# Mutations in an antibody Fv modelled against tellurite resistance protein TerB

The target was the tellurite resistance protein TerB.

Target sequence: MNFTEEFYEGLANLFYAVSMADKNMTVEEKKSIVKRVEKNWSNSNKSGSEQVYETLRSLIKDKSSSEEAYENFKNYYLTHQEEFSKDVIHDLLVAAHEISNSTAGKNKSELIILAKLYKLFKLA

Starting Fv, with VH and VL each numbered sequentially: VH: QVQLVQSGAEVKKPGASVKVSCKASGYTFTGHLMHWVRQAPGQGLEWMGRIDPNDGDTKYAPRLQDRVTMTRDTSTSTVYMELSSLRSEDTAVYYCARGRAPDEPSLAYWGQGTTVTVSS VL: DVVMTQSPLSLPVTLGQPASISCKSSQSLLESNGGQDLNWFQQRPGQSPRRLIYEASFQSSGVPDRFSGSGSGTDFTLKISRVEAEDVGVYYCMQFFQLPLTFGQGTRLEIK

Here is the predicted structure of the unmutated complex.
Amino acid sequence: MNFTEEFYEGLANLFYAVSMADKNMTVEEKKSIVKRVEKNWSNSNKSGSEQVYETLRSLIKDKSSSEEAYENFKNYYLTHQEEFSKDVIHDLLVAAHEISNSTAGKNKSELIILAKLYKLFKLA
Amino acid sequence: QVQLVQSGAEVKKPGASVKVSCKASGYTFTGHLMHWVRQAPGQGLEWMGRIDPNDGDTKYAPRLQDRVTMTRDTSTSTVYMELSSLRSEDTAVYYCARGRAPDEPSLAYWGQGTTVTVSS
Amino acid sequence: DVVMTQSPLSLPVTLGQPASISCKSSQSLLESNGGQDLNWFQQRPGQSPRRLIYEASFQSSGVPDRFSGSGSGTDFTLKISRVEAEDVGVYYCMQFFQLPLTFGQGTRLEIK
């Protein structure tokens, strides 16, 4: 399946929201997220991972809230649901949990975002 | 895939104006800033400015701000750069370029370039 | 404006040997989050510029592993571990810390 730039922008917004627990996403944390995207949603080159990395950079520079970033993903999902097969949703949830765990354990904000995500996908 | 296709070469006299077009395809046109960069023969790269196609907002290089105008047409996914009061030193290849992220000036994508020659 | 100074401006290299290009900025390009607002571009003869490295050290899609970037703050380096014939061209650094965007003067790489 070929993923668009807007799909990768959506992913970046979601993963930013899930990882905002420390409010200071480092270059190393951005690299970790990019690596997970390459694993799960590659278009046979690094263009998707570049899109995710640079979108994360933009969100950080704008000091976007986790709530704002989650809403951006939600809006993309609701207008592009055909791109989110059962397998894509599963891989998204796995990645969101992995990112949440890598930020020195889960916190209340990350658990709230995860709960919203399950409700959005109608899995709660 | 992202493509930026520019209008053809122009030959102009000093004092005239030139308007170069850049037609975008393969992405949501209003979602990313468009930049213009020029290169005089045998010289380096000079940033001219950028336009936000969503609302038409512009930022211009201070050296050029009195002579450059950037516009867009969302119905044709096309941006335009117009440079007025042309001088011989405006002879250059003019490029449109797009960042990868919506508002980042990373210049990951470039048009093929438009040669503008200003000669008496 | 942020001034970008490249050295050398001309770089003759023997095929298969390493090459190194320096770029210095008149002020720090370091963001508070650790990001470096510097890109490297390659322009082959007769072609548009091509982004090689973004944010000082990340390879763009499709760029060979022999290209690497490093540096921090005001001092940046582009390295080619083993120069190939297709690497002939001009290399530019560009800062995007603030407007106007500014480029180095360019470094012309040639095979001697």

All structures and outcomes were computational predictions, and none came from an assay.

## VL E55R/S61Y

The VL E55R/S61Y mutant was predicted to bind TerB less avidly than the starting design, which remained the current lead. Both mutations lay in CDR-L2, one reversing a negative charge and the other replacing a small serine with a bulky aromatic residue. Neither Fv could be placed reliably on the target, so the loss could not be traced to a contact.

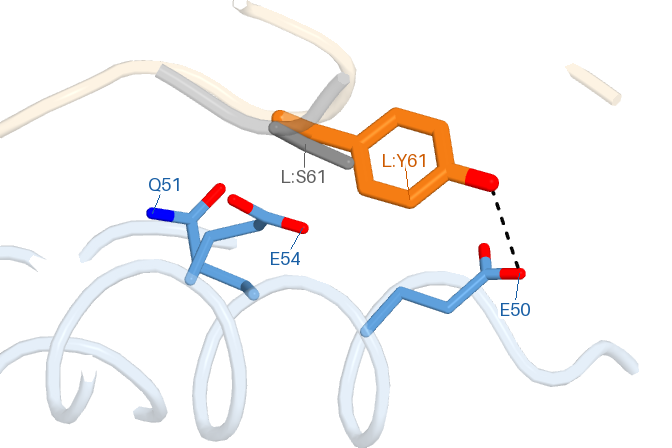
VL S61Y in the double mutant near target Glu50, Gln51 and Glu54, with the previous Fv laid onto the new pose (old side chain gray, new side chain orange, target residues blue). Dashes in these pictures mark polar contacts in a single prediction; the text follows the consensus of the predictions, so the two can differ.

## VL S61Y

Carrying VL S61Y alone, the Fv was predicted to bind worse than the current lead. Tyrosine was therefore unfavorable at this CDR-L2 position even without the charge reversal. Its size may have been the problem, but the binding orientation was uncertain with either residue.

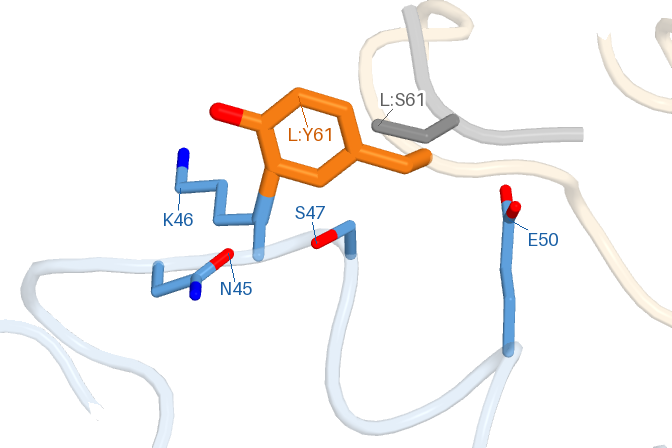
VL S61Y with target Asn45, Lys46, Ser47 and Glu50.

## VH A101Y

In predicted binding, VH A101Y made the Fv inferior to the current lead. The mutation exchanged a methyl group in CDR-H3 for a large phenolic side chain. No dependable complex emerged before or after the change, leaving the result without a structural explanation.

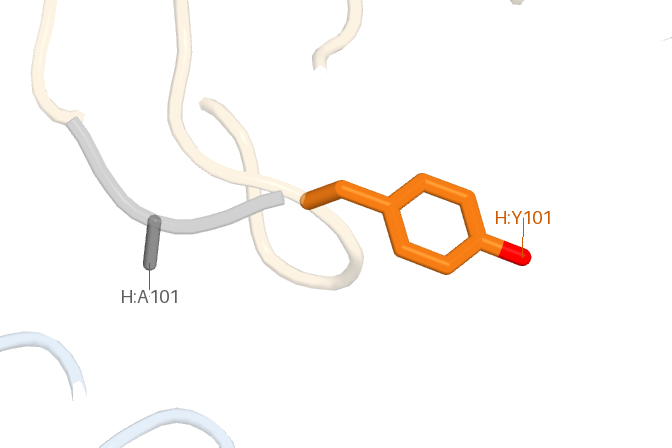
VH A101Y, with the previous Fv laid onto the new pose and no target residue close enough to be drawn.

## VL D37K

The VL D37K mutant was expected to bind less avidly than the current lead. A short acidic side chain in CDR-L1 became a long basic one. The result suggested that positive charge or extra length was unwelcome here, although neither model was certain enough to identify a partner on TerB.

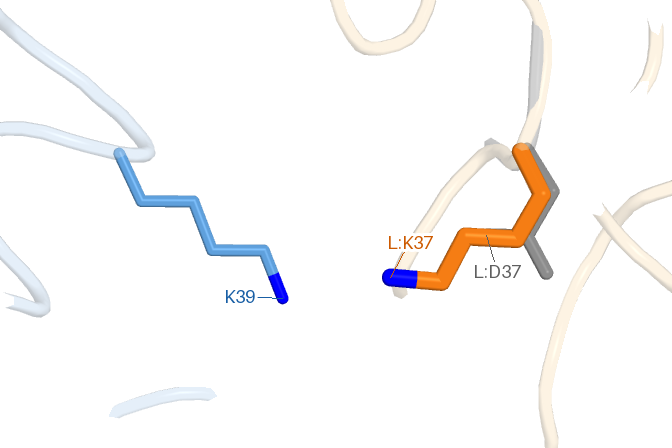
VL D37K near target Lys39, with the previous Fv laid onto the new pose.

## VL F96Y

With VL F96Y, computed binding was worse than that of the current lead. This conservative CDR-L3 mutation added only a hydroxyl group to the aromatic ring. Such a group can be costly when buried without a hydrogen-bond partner, but the unresolved binding mode left that possibility open.

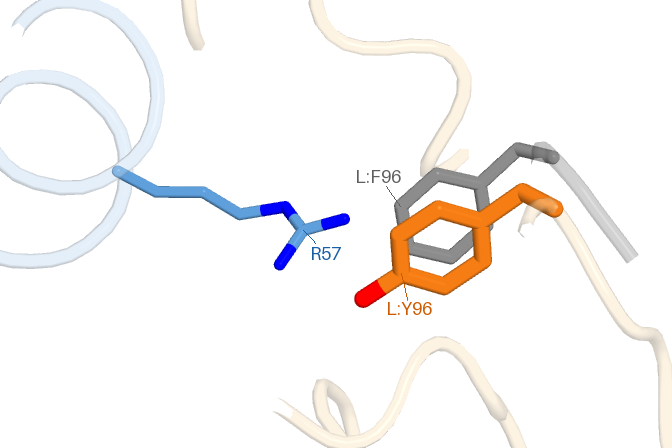
VL F96Y with target Arg57.

## VH Y109R/VL D37Q

VH Y109R/VL D37Q left the Fv inferior to the current lead in modelled binding. The pair made the binder more positive, replacing an aromatic residue in CDR-H3 with arginine and neutralizing an aspartate in CDR-L1. Placement on TerB was again unreliable, and the effects of the two mutations could not be separated. The starting design remained the current lead.

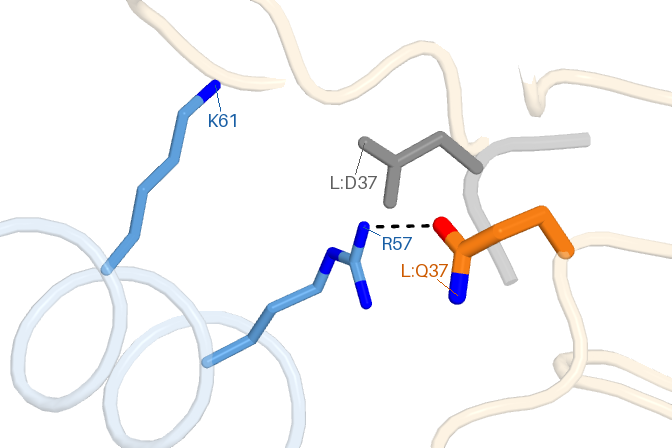
VL D37Q with target Arg57 and Lys61.

## VH E104L

The VH E104L mutant was predicted to bind far more avidly than the current lead. With glutamate at this CDR-H3 position, the Fv had no well-defined orientation on TerB. With leucine, it adopted one in which VH Leu104 rested against target Glu54 and Arg57.

Although both target residues are charged, their side chains contain methylene groups against which leucine can pack. A glutamate in the same place would probably have been repelled by target Glu54, so the gain may have combined better packing with relief of a charge conflict. This mutant became the current lead.

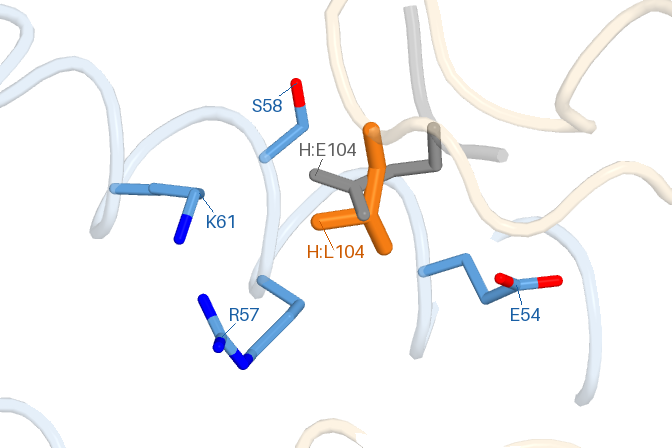
VH E104L with target Glu54, Arg57, Ser58 and Lys61.

## VH P102N

Carrying VH P102N, the Fv was predicted to bind worse than the current lead. VH Pro102 in CDR-H3 had only grazed target Glu9 and Ser58, and asparagine retained just the marginal contact with Ser58. The larger changes occurred elsewhere. VH Asp103 lost its backbone hydrogen bond to target Ser58 and its packing against target Asp62, while VL Glu31 lost its salt bridge to target Lys61. These losses suggested that asparagine altered how the loop sat on the target. Proline was retained.

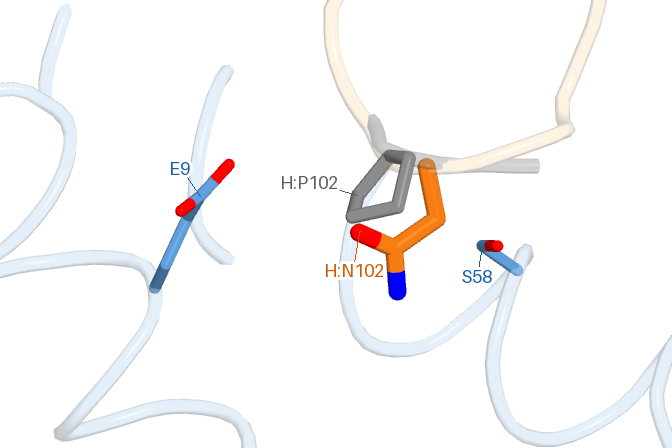
VH P102N with target Glu9 and Ser58.

## VH P53T

In terms of predicted binding, VH P53T left the Fv on par with the current lead. Neither proline nor threonine at this CDR-H2 position made a persistent contact with TerB, consistent with a site outside the interface. The mutation was not carried forward.

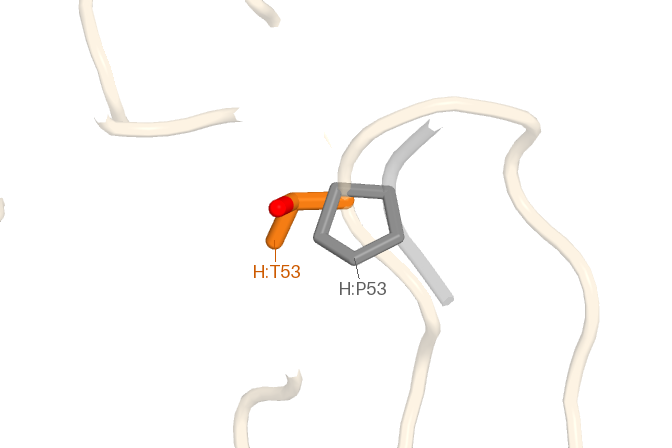
VH P53T, with no target residue close enough to be drawn.

## VH D103S

The VH D103S mutant was expected to bind more avidly than the current lead. VH Asp103 in CDR-H3 had made a backbone hydrogen bond to target Ser58, but it also lay against target Asp62, bringing like charges together. Serine preserved the backbone bond and added side-chain hydrogen bonds to both target residues. The neighboring VH Leu104 gained a backbone hydrogen bond to target Ser58, while VL Glu31 lost a salt bridge to target Arg57.

Replacing a repelled carboxylate with a small hydrogen-bond donor apparently outweighed that loss. The mutant, now carrying VH D103S/E104L, became the current lead.

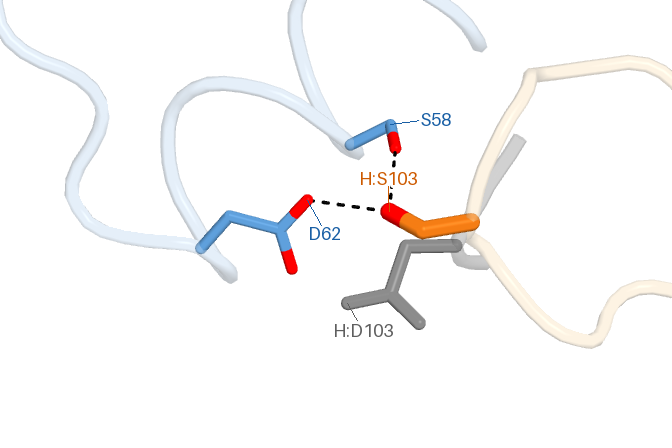
VH D103S with target Ser58 and Asp62.

## VH S103T/VL N33D

With VH S103T/VL N33D, the Fv was computed to bind better than the current lead. VH Thr103 kept the hydrogen bonds that serine had made to target Ser58 and Asp62. In CDR-L1, VL Asn33 had simply packed against target Ile60. Aspartate maintained that contact, formed salt bridges to target Lys30 and Arg57, and packed against the arginine. It also made a backbone hydrogen bond to target Lys30 and a bond between its own main chain and that of target Val27.

The new contacts suggested that a negative charge suited this basic patch, but neither mutation was tested alone, so the gain belonged to the pair. Both were carried forward in the current lead.

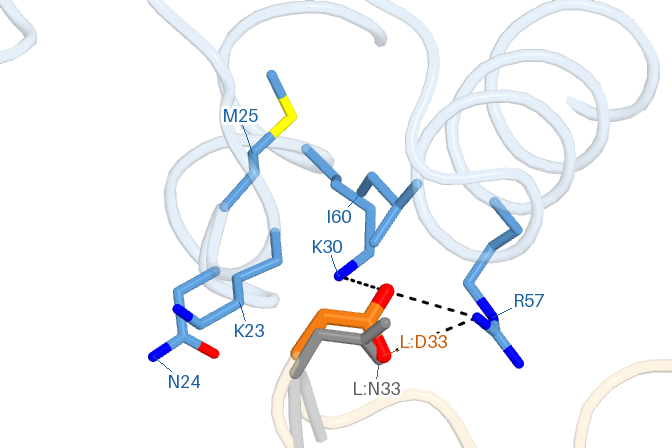
VL N33D with target Lys23, Asn24, Met25, Lys30, Arg57 and Ile60.

## VH P102Q/T103S

VH P102Q/T103S gave predicted binding on par with the current lead. VH Pro102 had packed against target Glu9, whereas glutamine only brushed target Glu9 and Ser58. VH Ser103 kept the side-chain hydrogen bonds to target Ser58 and Asp62 but lacked the backbone bond to Ser58. VL Phe97 also lost its backbone hydrogen bond to target Lys61.

The contacts did not explain why these losses were tolerated. Proline was evidently not essential at VH position 102 in this background, despite the earlier result with asparagine. Neither mutation was kept.

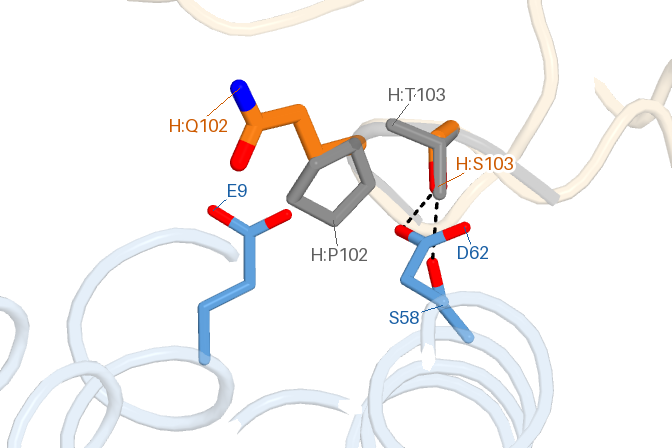
VH P102Q/T103S with target Glu9, Ser58 and Asp62.

## VL G35R/E55D

The VL G35R/E55D mutant was predicted to bind less avidly than the current lead. VL Gly35 in CDR-L1 had made only slight contact with target Val27, Lys30 and Arg57. Arginine packed against target Lys30 and Arg57 and hydrogen-bonded to the backbone of the latter, but placed its positive charge close to that same residue. In CDR-L2, VL Asp55 preserved the glutamate's packing against target Tyr53 and Arg57 and its salt bridge to Arg57, and added a hydrogen bond to Tyr53.

Elsewhere, VL Asp33 lost its backbone bond to target Lys30 and its contact with target Ile60, and VH Arg100 lost its salt bridge to target Glu5. Crowding and repulsion in the basic patch were plausible causes, although a cost from VL E55D could not be excluded. The current lead was unchanged.

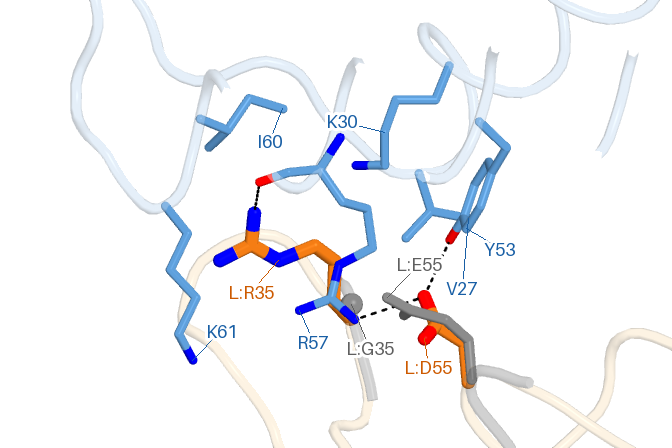
VL G35R/E55D with target Val27, Lys30, Tyr53, Arg57, Ile60 and Lys61.

## VH H32K

Carrying VH H32K, the Fv was expected to bind much like the current lead. VH His32 in CDR-H1 had hydrogen-bonded to target Glu9, and lysine converted this contact into a salt bridge. At the same time, VH Arg100 lost its salt bridge to target Glu54. The gain and loss may have offset each other, and histidine was retained.

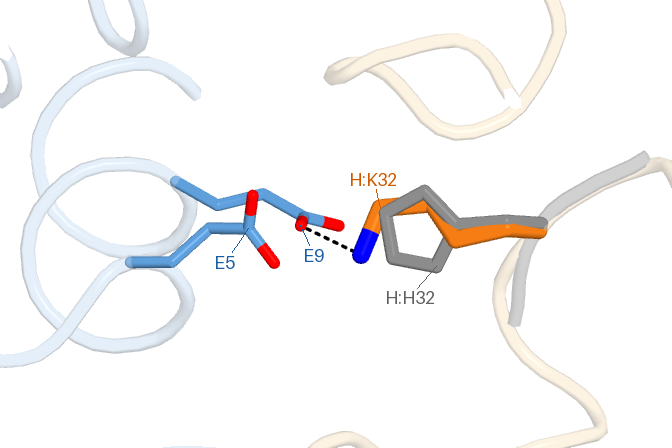
VH H32K with target Glu5 and Glu9.

## VH T103I/VL S32A

In modelled binding, VH T103I/VL S32A made the Fv inferior to the current lead. Each mutation removed a hydroxyl group from the interface. VH Ile103 kept the backbone bond to target Ser58 but lost threonine's side-chain hydrogen bonds to target Ser58 and Asp62. In CDR-L1, the hydrogen bond from VL Ser32 to target Asn24 gave way to a glancing contact by alanine. The missing polar contacts probably accounted for the decline, though the share of each mutation was unknown. Neither was kept.

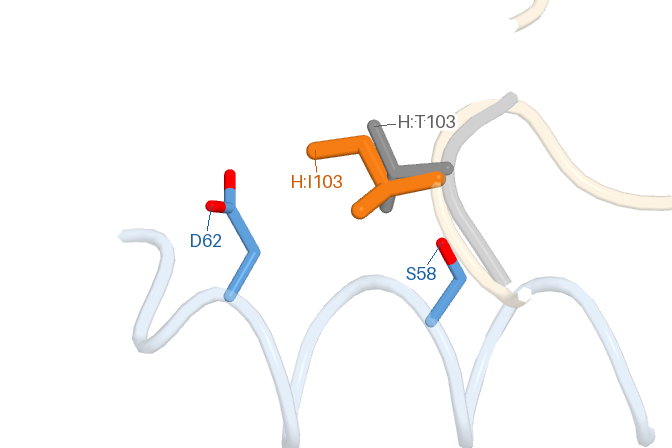
VH T103I with target Ser58 and Asp62.

## The resulting design and what the predictions favored

The best design overall carried VH D103T/E104L and VL N33D. It had a confidently modelled interface and was predicted to bind far better than the starting Fv.

Final sequence: VH: QVQLVQSGAEVKKPGASVKVSCKASGYTFTGHLMHWVRQAPGQGLEWMGRIDPNDGDTKYAPRLQDRVTMTRDTSTSTVYMELSSLRSEDTAVYYCARGRAPTLPSLAYWGQGTTVTVSS VL: DVVMTQSPLSLPVTLGQPASISCKSSQSLLESDGGQDLNWFQQRPGQSPRRLIYEASFQSSGVPDRFSGSGSGTDFTLKISRVEAEDVGVYYCMQFFQLPLTFGQGTRLEIK

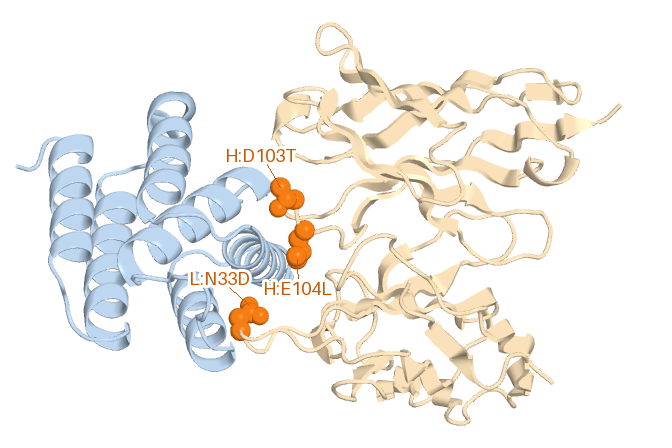
The whole final complex, with TerB in pale blue, the Fv in pale orange and the side chains that differ from the start as orange spheres.

The predictions favored a CDR-H3 fitted closely to the helical target surface running from Glu50 to Asp62. Leucine at VH position 104, packed against target Glu54, Arg57 and Ser58, gave the largest gain. VH position 103 was best served by serine or threonine, whose hydroxyl groups reached target Ser58 and Asp62.

Around this center, the favored design matched charges locally. Acidic VL Glu31, Asp33, Asp37 and Glu55 faced the basic patch of target Lys30, Arg57 and Lys61. Basic VH Arg98, VH Arg100 and VL Arg51 met the acidic group of target Glu5, Glu50 and Glu54. Hydrogen bonds from VH Tyr109 to target Glu5 and from VL Ser32 to target Asn24 extended the interface, and either histidine or lysine at VH position 32 could engage target Glu9.

The predictions argued against aspartate at VH position 103, glutamate at VH 104, asparagine at VH 102, lysine at VL 37, and tyrosine at VH 101, VL 61 or VL 96. More tentatively, because the evidence came from double mutants, they favored keeping arginine away from the target's basic patch and preserving the hydroxyl groups at VH 103 and VL 32.